Interviewer: The target is 4a-hydroxytetrahydrobiopterin dehydratase from Oceanospirillales.

Target sequence: MSQCLEETALQTALAAMPGWEHLLVDGADAIGKCWHFADFAGAFRMAEQVAALAEERNHHPRMTVDWGKLTILWWSHEAGGVTSADLQMAQGCDAISG

Starting minibinder: SIFDRLPELSREDKRRMIEQYLIVAEVVLNPDDYRELARDMEALRAEGEIDSDRLREIVEKVGAKNPKMISAFEMLIRMFLNR

Predicted starting complex, target first:
């Protein structure tokens, strides 16, 4: 079972991961990033790729698909915050968008 | 450069910085680059006083192939200076 990152490790990781921000989701620490697209279909296409990764790794985000925008949030429900697994998934999202 | 401020930090602070840096590196770096960094840091930590110049050299070496790891270490320096 992964443990929550201490604040120092979390902020250090975010410095290495441009565009990812620390925020609270239902009182738990999480990380989030937003991508922009020309239309709804582009945002949805990326969401489909992230969903496939999430199923492969059995670790799932909150995703919000808007016209021309995809917002993705990662946190580990059982840990109550951000773990190294969440950082790995965030890197996977960056690789998909890349 | 914020790296010039490394000597202001205690041995214990540098030790803790190395711990946090390795946690992040294991996630961010490919396995071979991580193992090289971890080996270099282990050798450095085995010394009685953590040499600031050696620590800088290790970070600059990993940063040459992984520039985002420079940003991560700079953040660590800032955080430990503000403690």
């Amino acid at each position: 079972m992964s443990q929550c990152l201490e604040e120092t490790a979390l902020q250090t990781a975010l410095a290495a991961m441009p565009g990812w921000e620390h925020l609270l989701v239902d009182g738990a620490d999480a990380i989030g990033k937003c991508w922009h697209f020309a239309d709804f279909a582009g945002a949805f296409r990326m969401a489909e790729q992230v969903a496939a990764l999430a199923e492969e790794r059995n670790h799932h985000p909150r995703m919000t698909v808007d016209w021309g925008k995809l917002t993705i949030l990662w946190w580990s429900h059982e840990a109550g915050g951000v773990t190294s697994a969440d950082l790995q998934m965030a890197q996977g999202c960056d690789a998909i968008s890349g | 450069s914020i790296f010039d401020r490394l000597p202001e930090l205690s041995r214990e602070d540098k030790r803790r910085m190395i711990e946090q840096y390795l946690i992040v590196a294991e996630v961010v770096l490919n396995p071979d680059d991580y193992r090289e960094l971890a080996r270099d840091m282990e050798a450095l930590r085995a010394e009685g006083e953590i040499d600031s110049d050696r620590l800088r050299e290790i970070v600059e070496k990993v940063g040459a192939k992984n520039p985002k790891m420079i940003s991560a270490f700079e953040m660590l320096i800032r955080m430990f200076l503000n403690r």

Designer: All structures and changes in binding here are computed predictions, not measurements.

Interviewer: What happens in the first step, with p.Met75Ser in the binder?

Designer: It ranks worse than the start. Met75, on the binder's fifth helix, rests against the target's Ala15, and with serine the complex cannot be modelled reliably. A small hydroxyl side chain probably leaves that nonpolar surface uncovered.

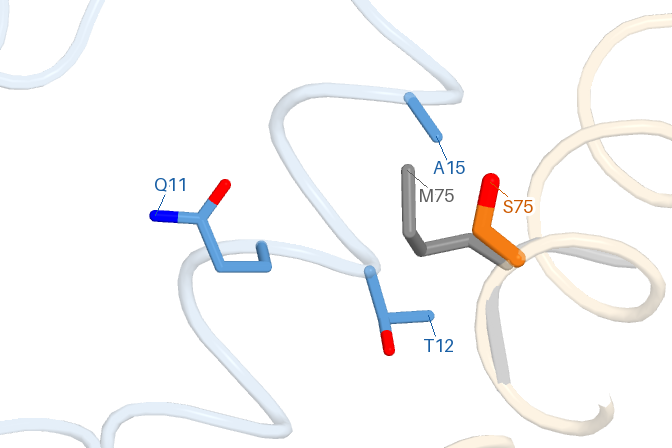
The p.Met75Ser variant overlaid on the earlier pose near target Gln11, Thr12 and Ala15, with the old side chain gray, the new one orange and target residues blue. Throughout, dashed lines are the polar contacts of just the one model drawn; only those that persist from model to model count as bonds in the text.

Interviewer: How about p.Gln20Lys + p.Met75Leu?

Designer: This also ranks worse. Gln20, on the binder's second helix, touches target Thr8 and hydrogen-bonds to the backbone of Ala9. The variant has no dependable placement, so I cannot separate the effect of a long, positive lysine from that of a shorter, branched leucine.

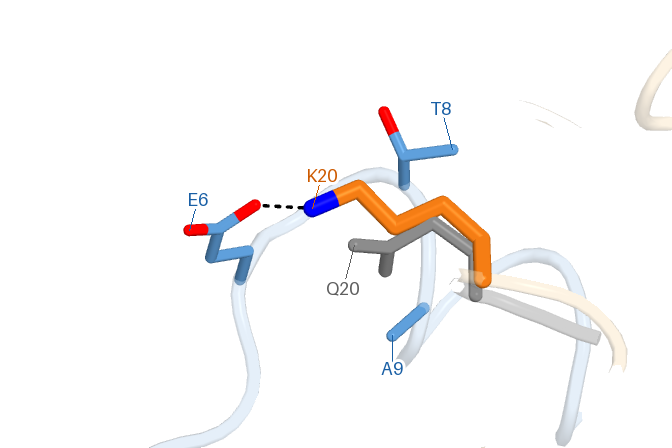
Binder p.Gln20Lys beside target Glu6, Thr8 and Ala9.

Interviewer: And p.Val28Arg?

Designer: Far worse in the ranking. Val28, further along helix 2, only grazes target Gln91, and arginine leaves the binding arrangement uncertain. So little contact is at stake that the trouble may be accommodating a large, charged group.

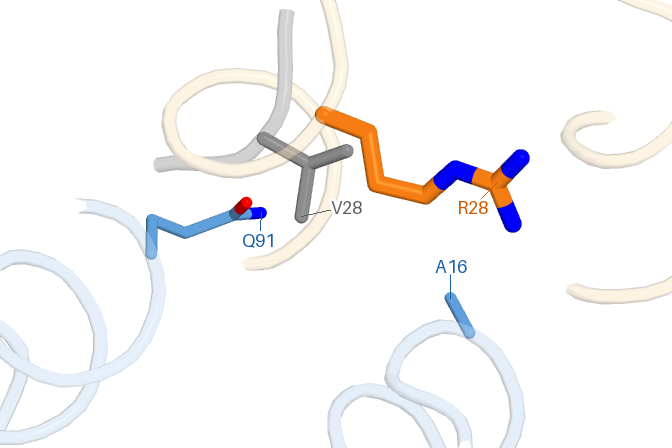
Binder p.Val28Arg with target Ala16 and Gln91.

Interviewer: What does p.Val24Leu do?

Designer: It ranks far worse. The binder's Val24 nestles against Ala9, Thr12 and Ala13 on a target helix, and no convincing complex emerges with leucine. Both side chains are hydrophobic, so I suspect shape: small target residues let the helices approach closely, leaving little room for an extra carbon.

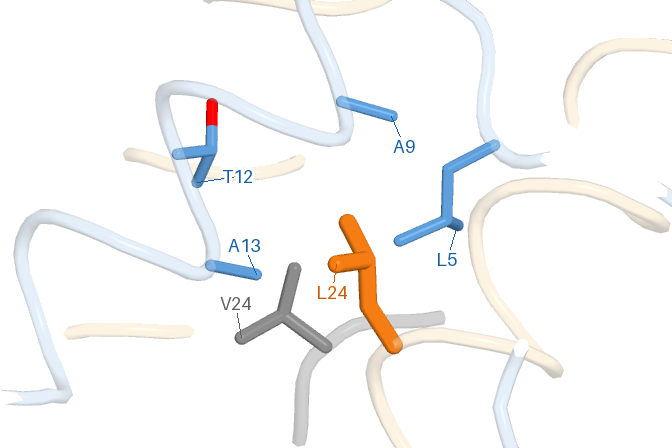
Binder p.Val24Leu among target Leu5, Ala9, Thr12 and Ala13.

Interviewer: Next is p.Gln20Asp.

Designer: That ranks far better and becomes the best design so far. Glutamine's hydrogen bond to the target's Ala9 backbone gives way to one from aspartate to Thr8, and Asp20 lies against both residues. The binder's Phe80 now meets Thr8 too, while its Val24 loses Ala9. The shorter side chain may let the binder settle more comfortably here.

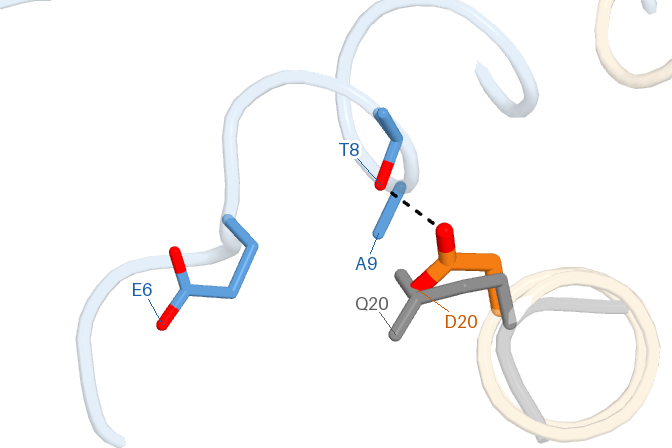
Binder p.Gln20Asp next to target Glu6, Thr8 and Ala9.

Interviewer: With Asp20 in place, what about p.Phe3Leu + p.Met79Glu?

Designer: The pair ranks far worse. Binder Phe3, in helix 1, has no consistent target contact, whereas Met79, in helix 5, covers target Thr8 and Gln11. The variant cannot be positioned with confidence. Partly burying glutamate's charge could be costly, but losing the phenylalanine might also disturb the binder's fold.

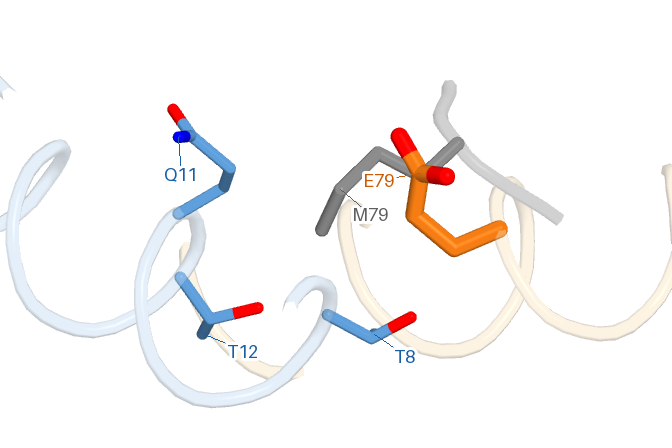
Binder p.Met79Glu facing target Thr8, Gln11 and Thr12.

Interviewer: How does p.Ile23Val + p.Met75Leu compare?

Designer: It ranks worse than the best design so far. On helix 2, Ile23 only brushes target Leu5 and Ser84, while valine sits against Leu5 and Ala9. Leu75 trades methionine's contacts with target Gln11 and Ala15 for Thr12. The binder's Val27 also swaps Gln88 for Met17, and its Lys68 loses Ala16. That suggests a shifted, less favorable fit, which either substitution could cause.

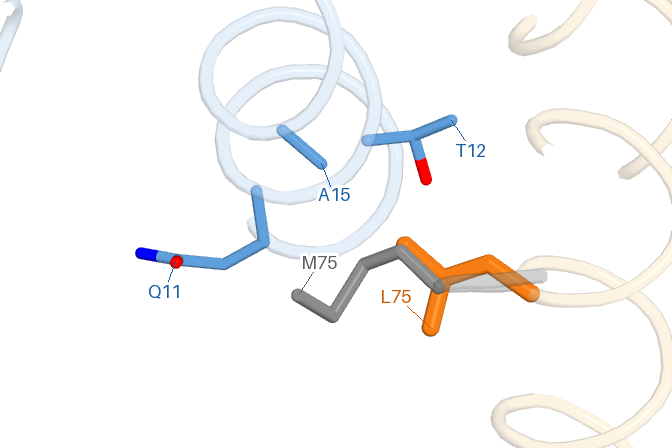
Binder p.Met75Leu with target Gln11, Thr12 and Ala15.

Interviewer: What comes of p.Asp20Thr?

Designer: It ranks about the same, so Asp20 stays. Threonine still lies against target Thr8 and Ala9, without the hydrogen bond. Binder Val27 gains Ser84, while Met75 loses Gln11 and Phe80 loses Thr8. Apparently another compact residue can serve here without that bond or a negative charge.

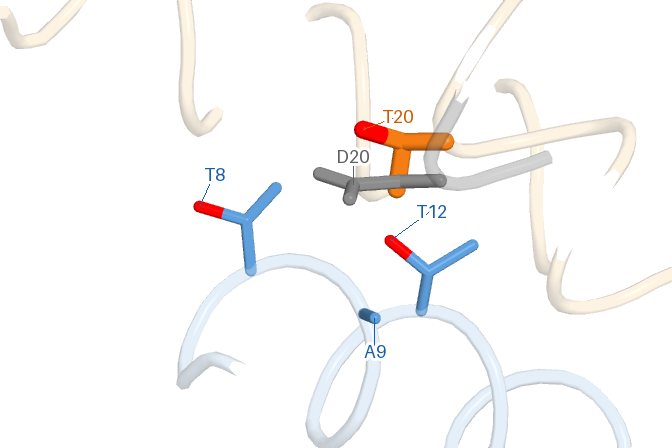
Binder p.Asp20Thr near target Thr8, Ala9 and Thr12.

Interviewer: And p.Leu76Tyr?

Designer: The design ranks far worse. Leu76, on binder helix 5, presses against target Thr12, as do the binder's Val24 and Ala72. Tyrosine yields no trustworthy complex, plausibly because its rigid ring and hydroxyl do not fit such a crowded spot.

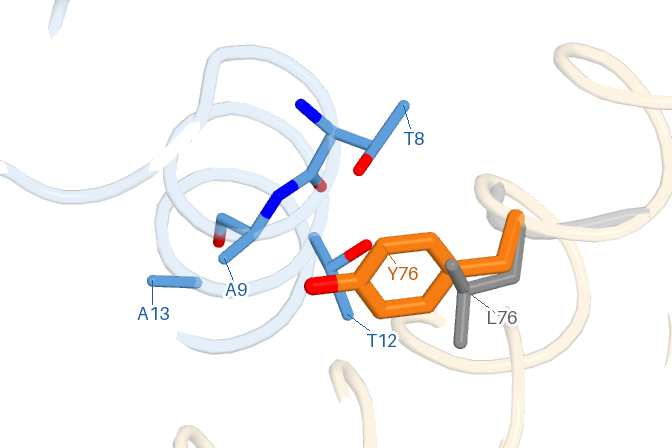
The p.Leu76Tyr variant superimposed on the earlier pose, with target Thr8, Ala9, Thr12 and Ala13.

Interviewer: The next step is p.Val28Met + p.Ser71Pro.

Designer: Together they rank better, giving a new best design so far. Where Val28 merely skims target Ala16 and Gln91, methionine reaches in against Ala13, Met17 and Gln91. Binder position 71, in helix 5, hardly meets target Ala15 as either serine or proline. The flexible, nonpolar methionine is the more visible explanation, but proline restricts the backbone and could contribute. Both are carried forward.

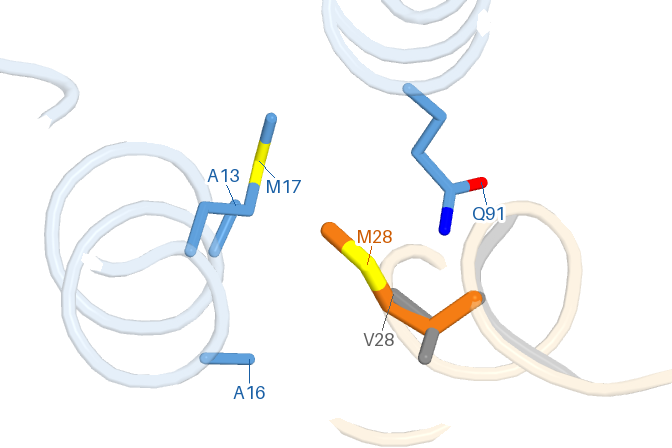
Binder p.Val28Met among target Ala13, Ala16, Met17 and Gln91.

Interviewer: What about p.Arg83Asn?

Designer: The ranking is essentially unchanged, and arginine is kept. This is the binder's last residue, outside the helices, and neither side chain makes lasting contact with the target. Its charge seems to matter little to predicted binding.

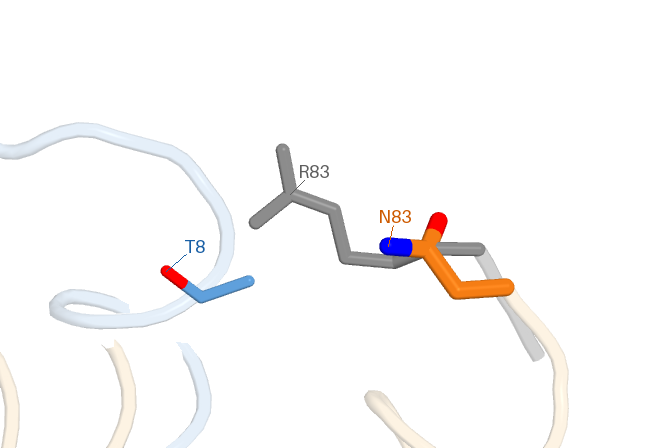
Binder p.Arg83Asn, shown with target Thr8.

Interviewer: And p.Asp20Thr + p.Met75His?

Designer: They rank about level with the best design so far and are not adopted. Thr20 again touches target Thr8 and Ala9 without the hydrogen bond, and His75 keeps methionine's contacts with Gln11 and Ala15. Binder Lys68 gains a hydrogen bond to Gln91, Met79 gains Thr12, and Phe80 loses Thr8. Since threonine alone made little difference earlier, histidine looks tolerated, perhaps because it covers the same patch as methionine.

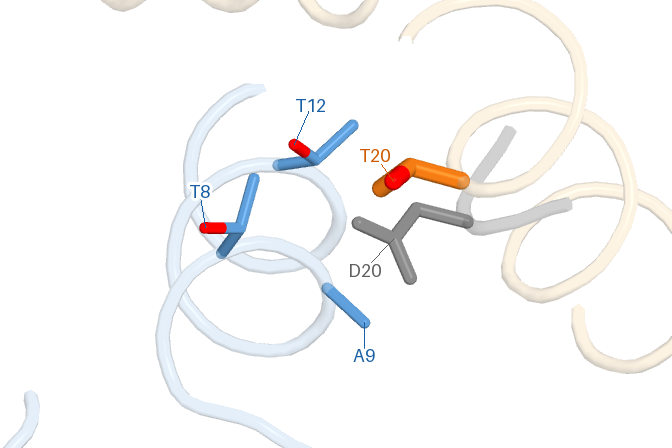
Binder p.Asp20Thr alongside target Thr8, Ala9 and Thr12.

Interviewer: How does p.Val24Tyr + p.Ala72Glu fare?

Designer: It ranks far worse. Binder Val24 sits against target Thr12 and Ala13, and Ala72 meets Thr12 from helix 5. With both enlarged, the prediction finds no reliable arrangement. Crowding would agree with the leucine result at 24, though a buried glutamate could also hurt, and the pair does not distinguish them.

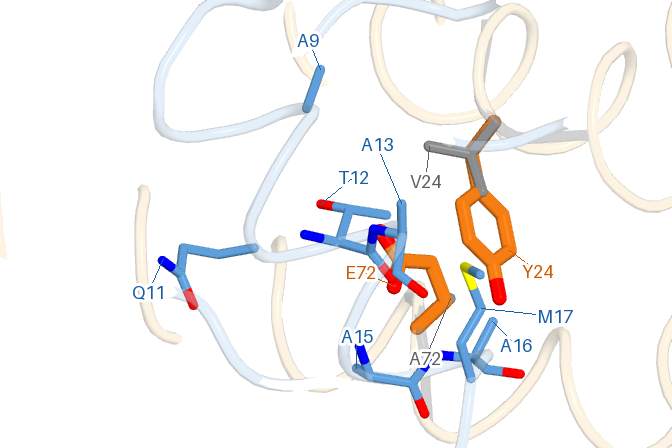
The p.Val24Tyr + p.Ala72Glu variant overlaid on the earlier pose, with target residues including Ala9, Thr12, Ala13 and Ala16.

Interviewer: What about p.Lys68Ile + p.Phe80Thr?

Designer: Here too the variant ranks far worse. At one end of binder helix 5, isoleucine keeps lysine's contact with target Ala16. At the other, threonine loses phenylalanine's contact with Thr8. Binder Asp20 also gives up its Thr8 hydrogen bond and its Ala9 contact, and Met28 leaves Ala13. The aromatic ring may support the surrounding interface, but neither substitution is tested alone.

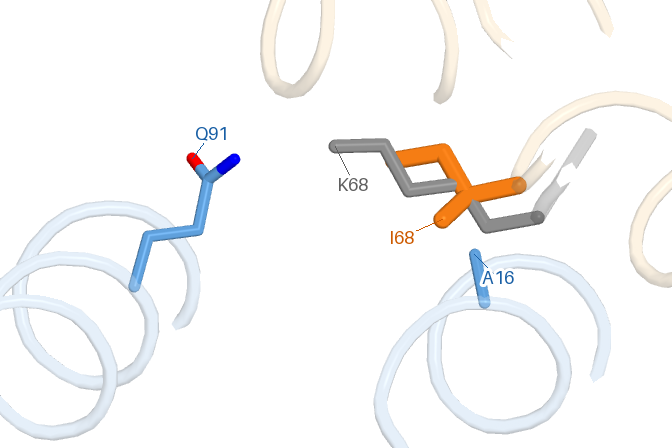
Binder p.Lys68Ile near target Ala16 and Gln91.

Interviewer: Then p.Asp20Ala?

Designer: It ranks much the same, and Asp20 remains. Alanine makes only glancing contact with target Thr8 and Ala9, the hydrogen bond disappears, and binder Met28 loses Ala13. With aspartate, threonine and alanine all comparable, I infer that the earlier gain owes more to removing glutamine's length than to aspartate's hydrogen bond.

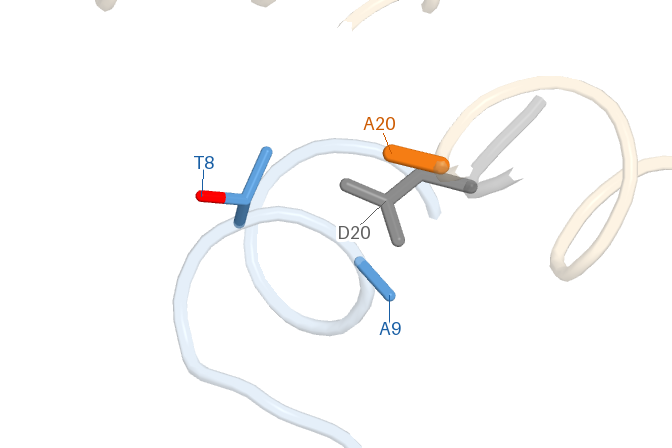
Binder p.Asp20Ala beside target Thr8 and Ala9.

Interviewer: What is the effect of p.Met28Tyr?

Designer: Tyrosine ranks worse. It keeps the target's Met17 and picks up Ala16, but gives up Ala13 and Gln91. A stiff ring probably cannot follow this surface as methionine does. Considering arginine as well, simply adding size at binder position 28 is not enough.

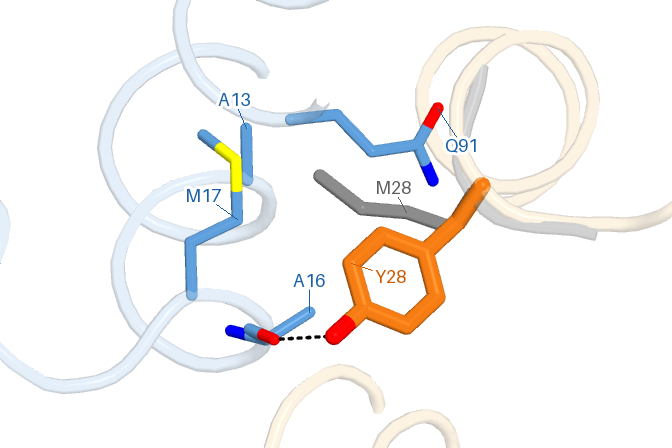
Binder p.Met28Tyr with target Ala13, Ala16, Met17 and Gln91.

Interviewer: And p.Val27Thr + p.Met75Arg?

Designer: That combination ranks worse. Val27, on binder helix 2, touches Ser84, Leu87 and Gln88 on another target helix, and threonine retains only Leu87. Arg75 keeps target Gln11 and Ala15 and adds a hydrogen bond to Gln11, while binder Asp20 no longer lies snugly against Thr8. Replacing a valine methyl with a hydroxyl may spoil a nonpolar contact, although arginine could share the responsibility. The added hydrogen bond does not rescue the pair.

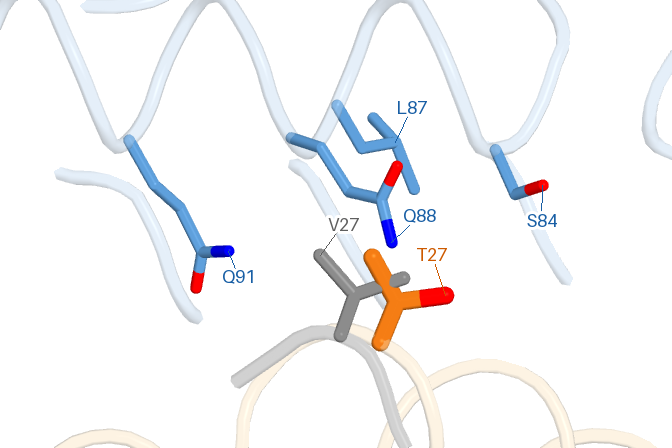
Binder p.Val27Thr facing target Ser84, Leu87, Gln88 and Gln91.

Interviewer: Which design comes out best overall?

Designer: The one carrying p.Gln20Asp + p.Val28Met + p.Ser71Pro. It ranks far better than the start, and its interface is predicted with confidence.

Final sequence: SIFDRLPELSREDKRRMIEDYLIVAEVMLNPDDYRELARDMEALRAEGEIDSDRLREIVEKVGAKNPKMIPAFEMLIRMFLNR

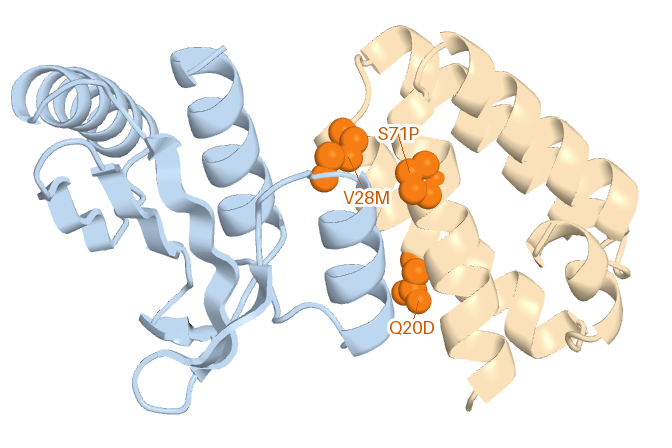
The whole final complex, with the target pale blue, the binder pale orange, and the side chains changed by p.Gln20Asp + p.Val28Met + p.Ser71Pro as orange spheres.

Interviewer: What does this target want from a binder?

Designer: The predictions favor a close, largely nonpolar fit by binder helices 2 and 5 along the target helix carrying Thr8 to Ala16, extending to target Met17 and the stretch from Ser84 to Gln91.

On helix 2, they favor a short residue at 20, opposite target Thr8 and Ala9, with hydrogen bonding optional. Valine suits 24, against Thr12 and Ala13, and is kept at 27, against Ser84, Leu87 and Gln88. Flexible methionine at 28 reaches Ala13, Met17 and Gln91, though its gain comes together with Pro71.

On helix 5, the favored design surrounds target Thr12 with Ala72 and Leu76. Position 75 appears to need enough reach to cover Gln11 and Ala15, as methionine or histidine does. Met79 and Phe80 cover Thr8, and Lys68 meets Ala16. The evidence for 27, 68, 72, 79 and 80 comes only from paired substitutions.

The predictions argue against enlarging Val24, placing tyrosine at 28 or 76, putting arginine at 28, or shrinking Met75 to serine. More tentatively, they discourage new charges at 72 and 79. Throughout, matching the target's shape seems to count for more than adding a hydrogen bond.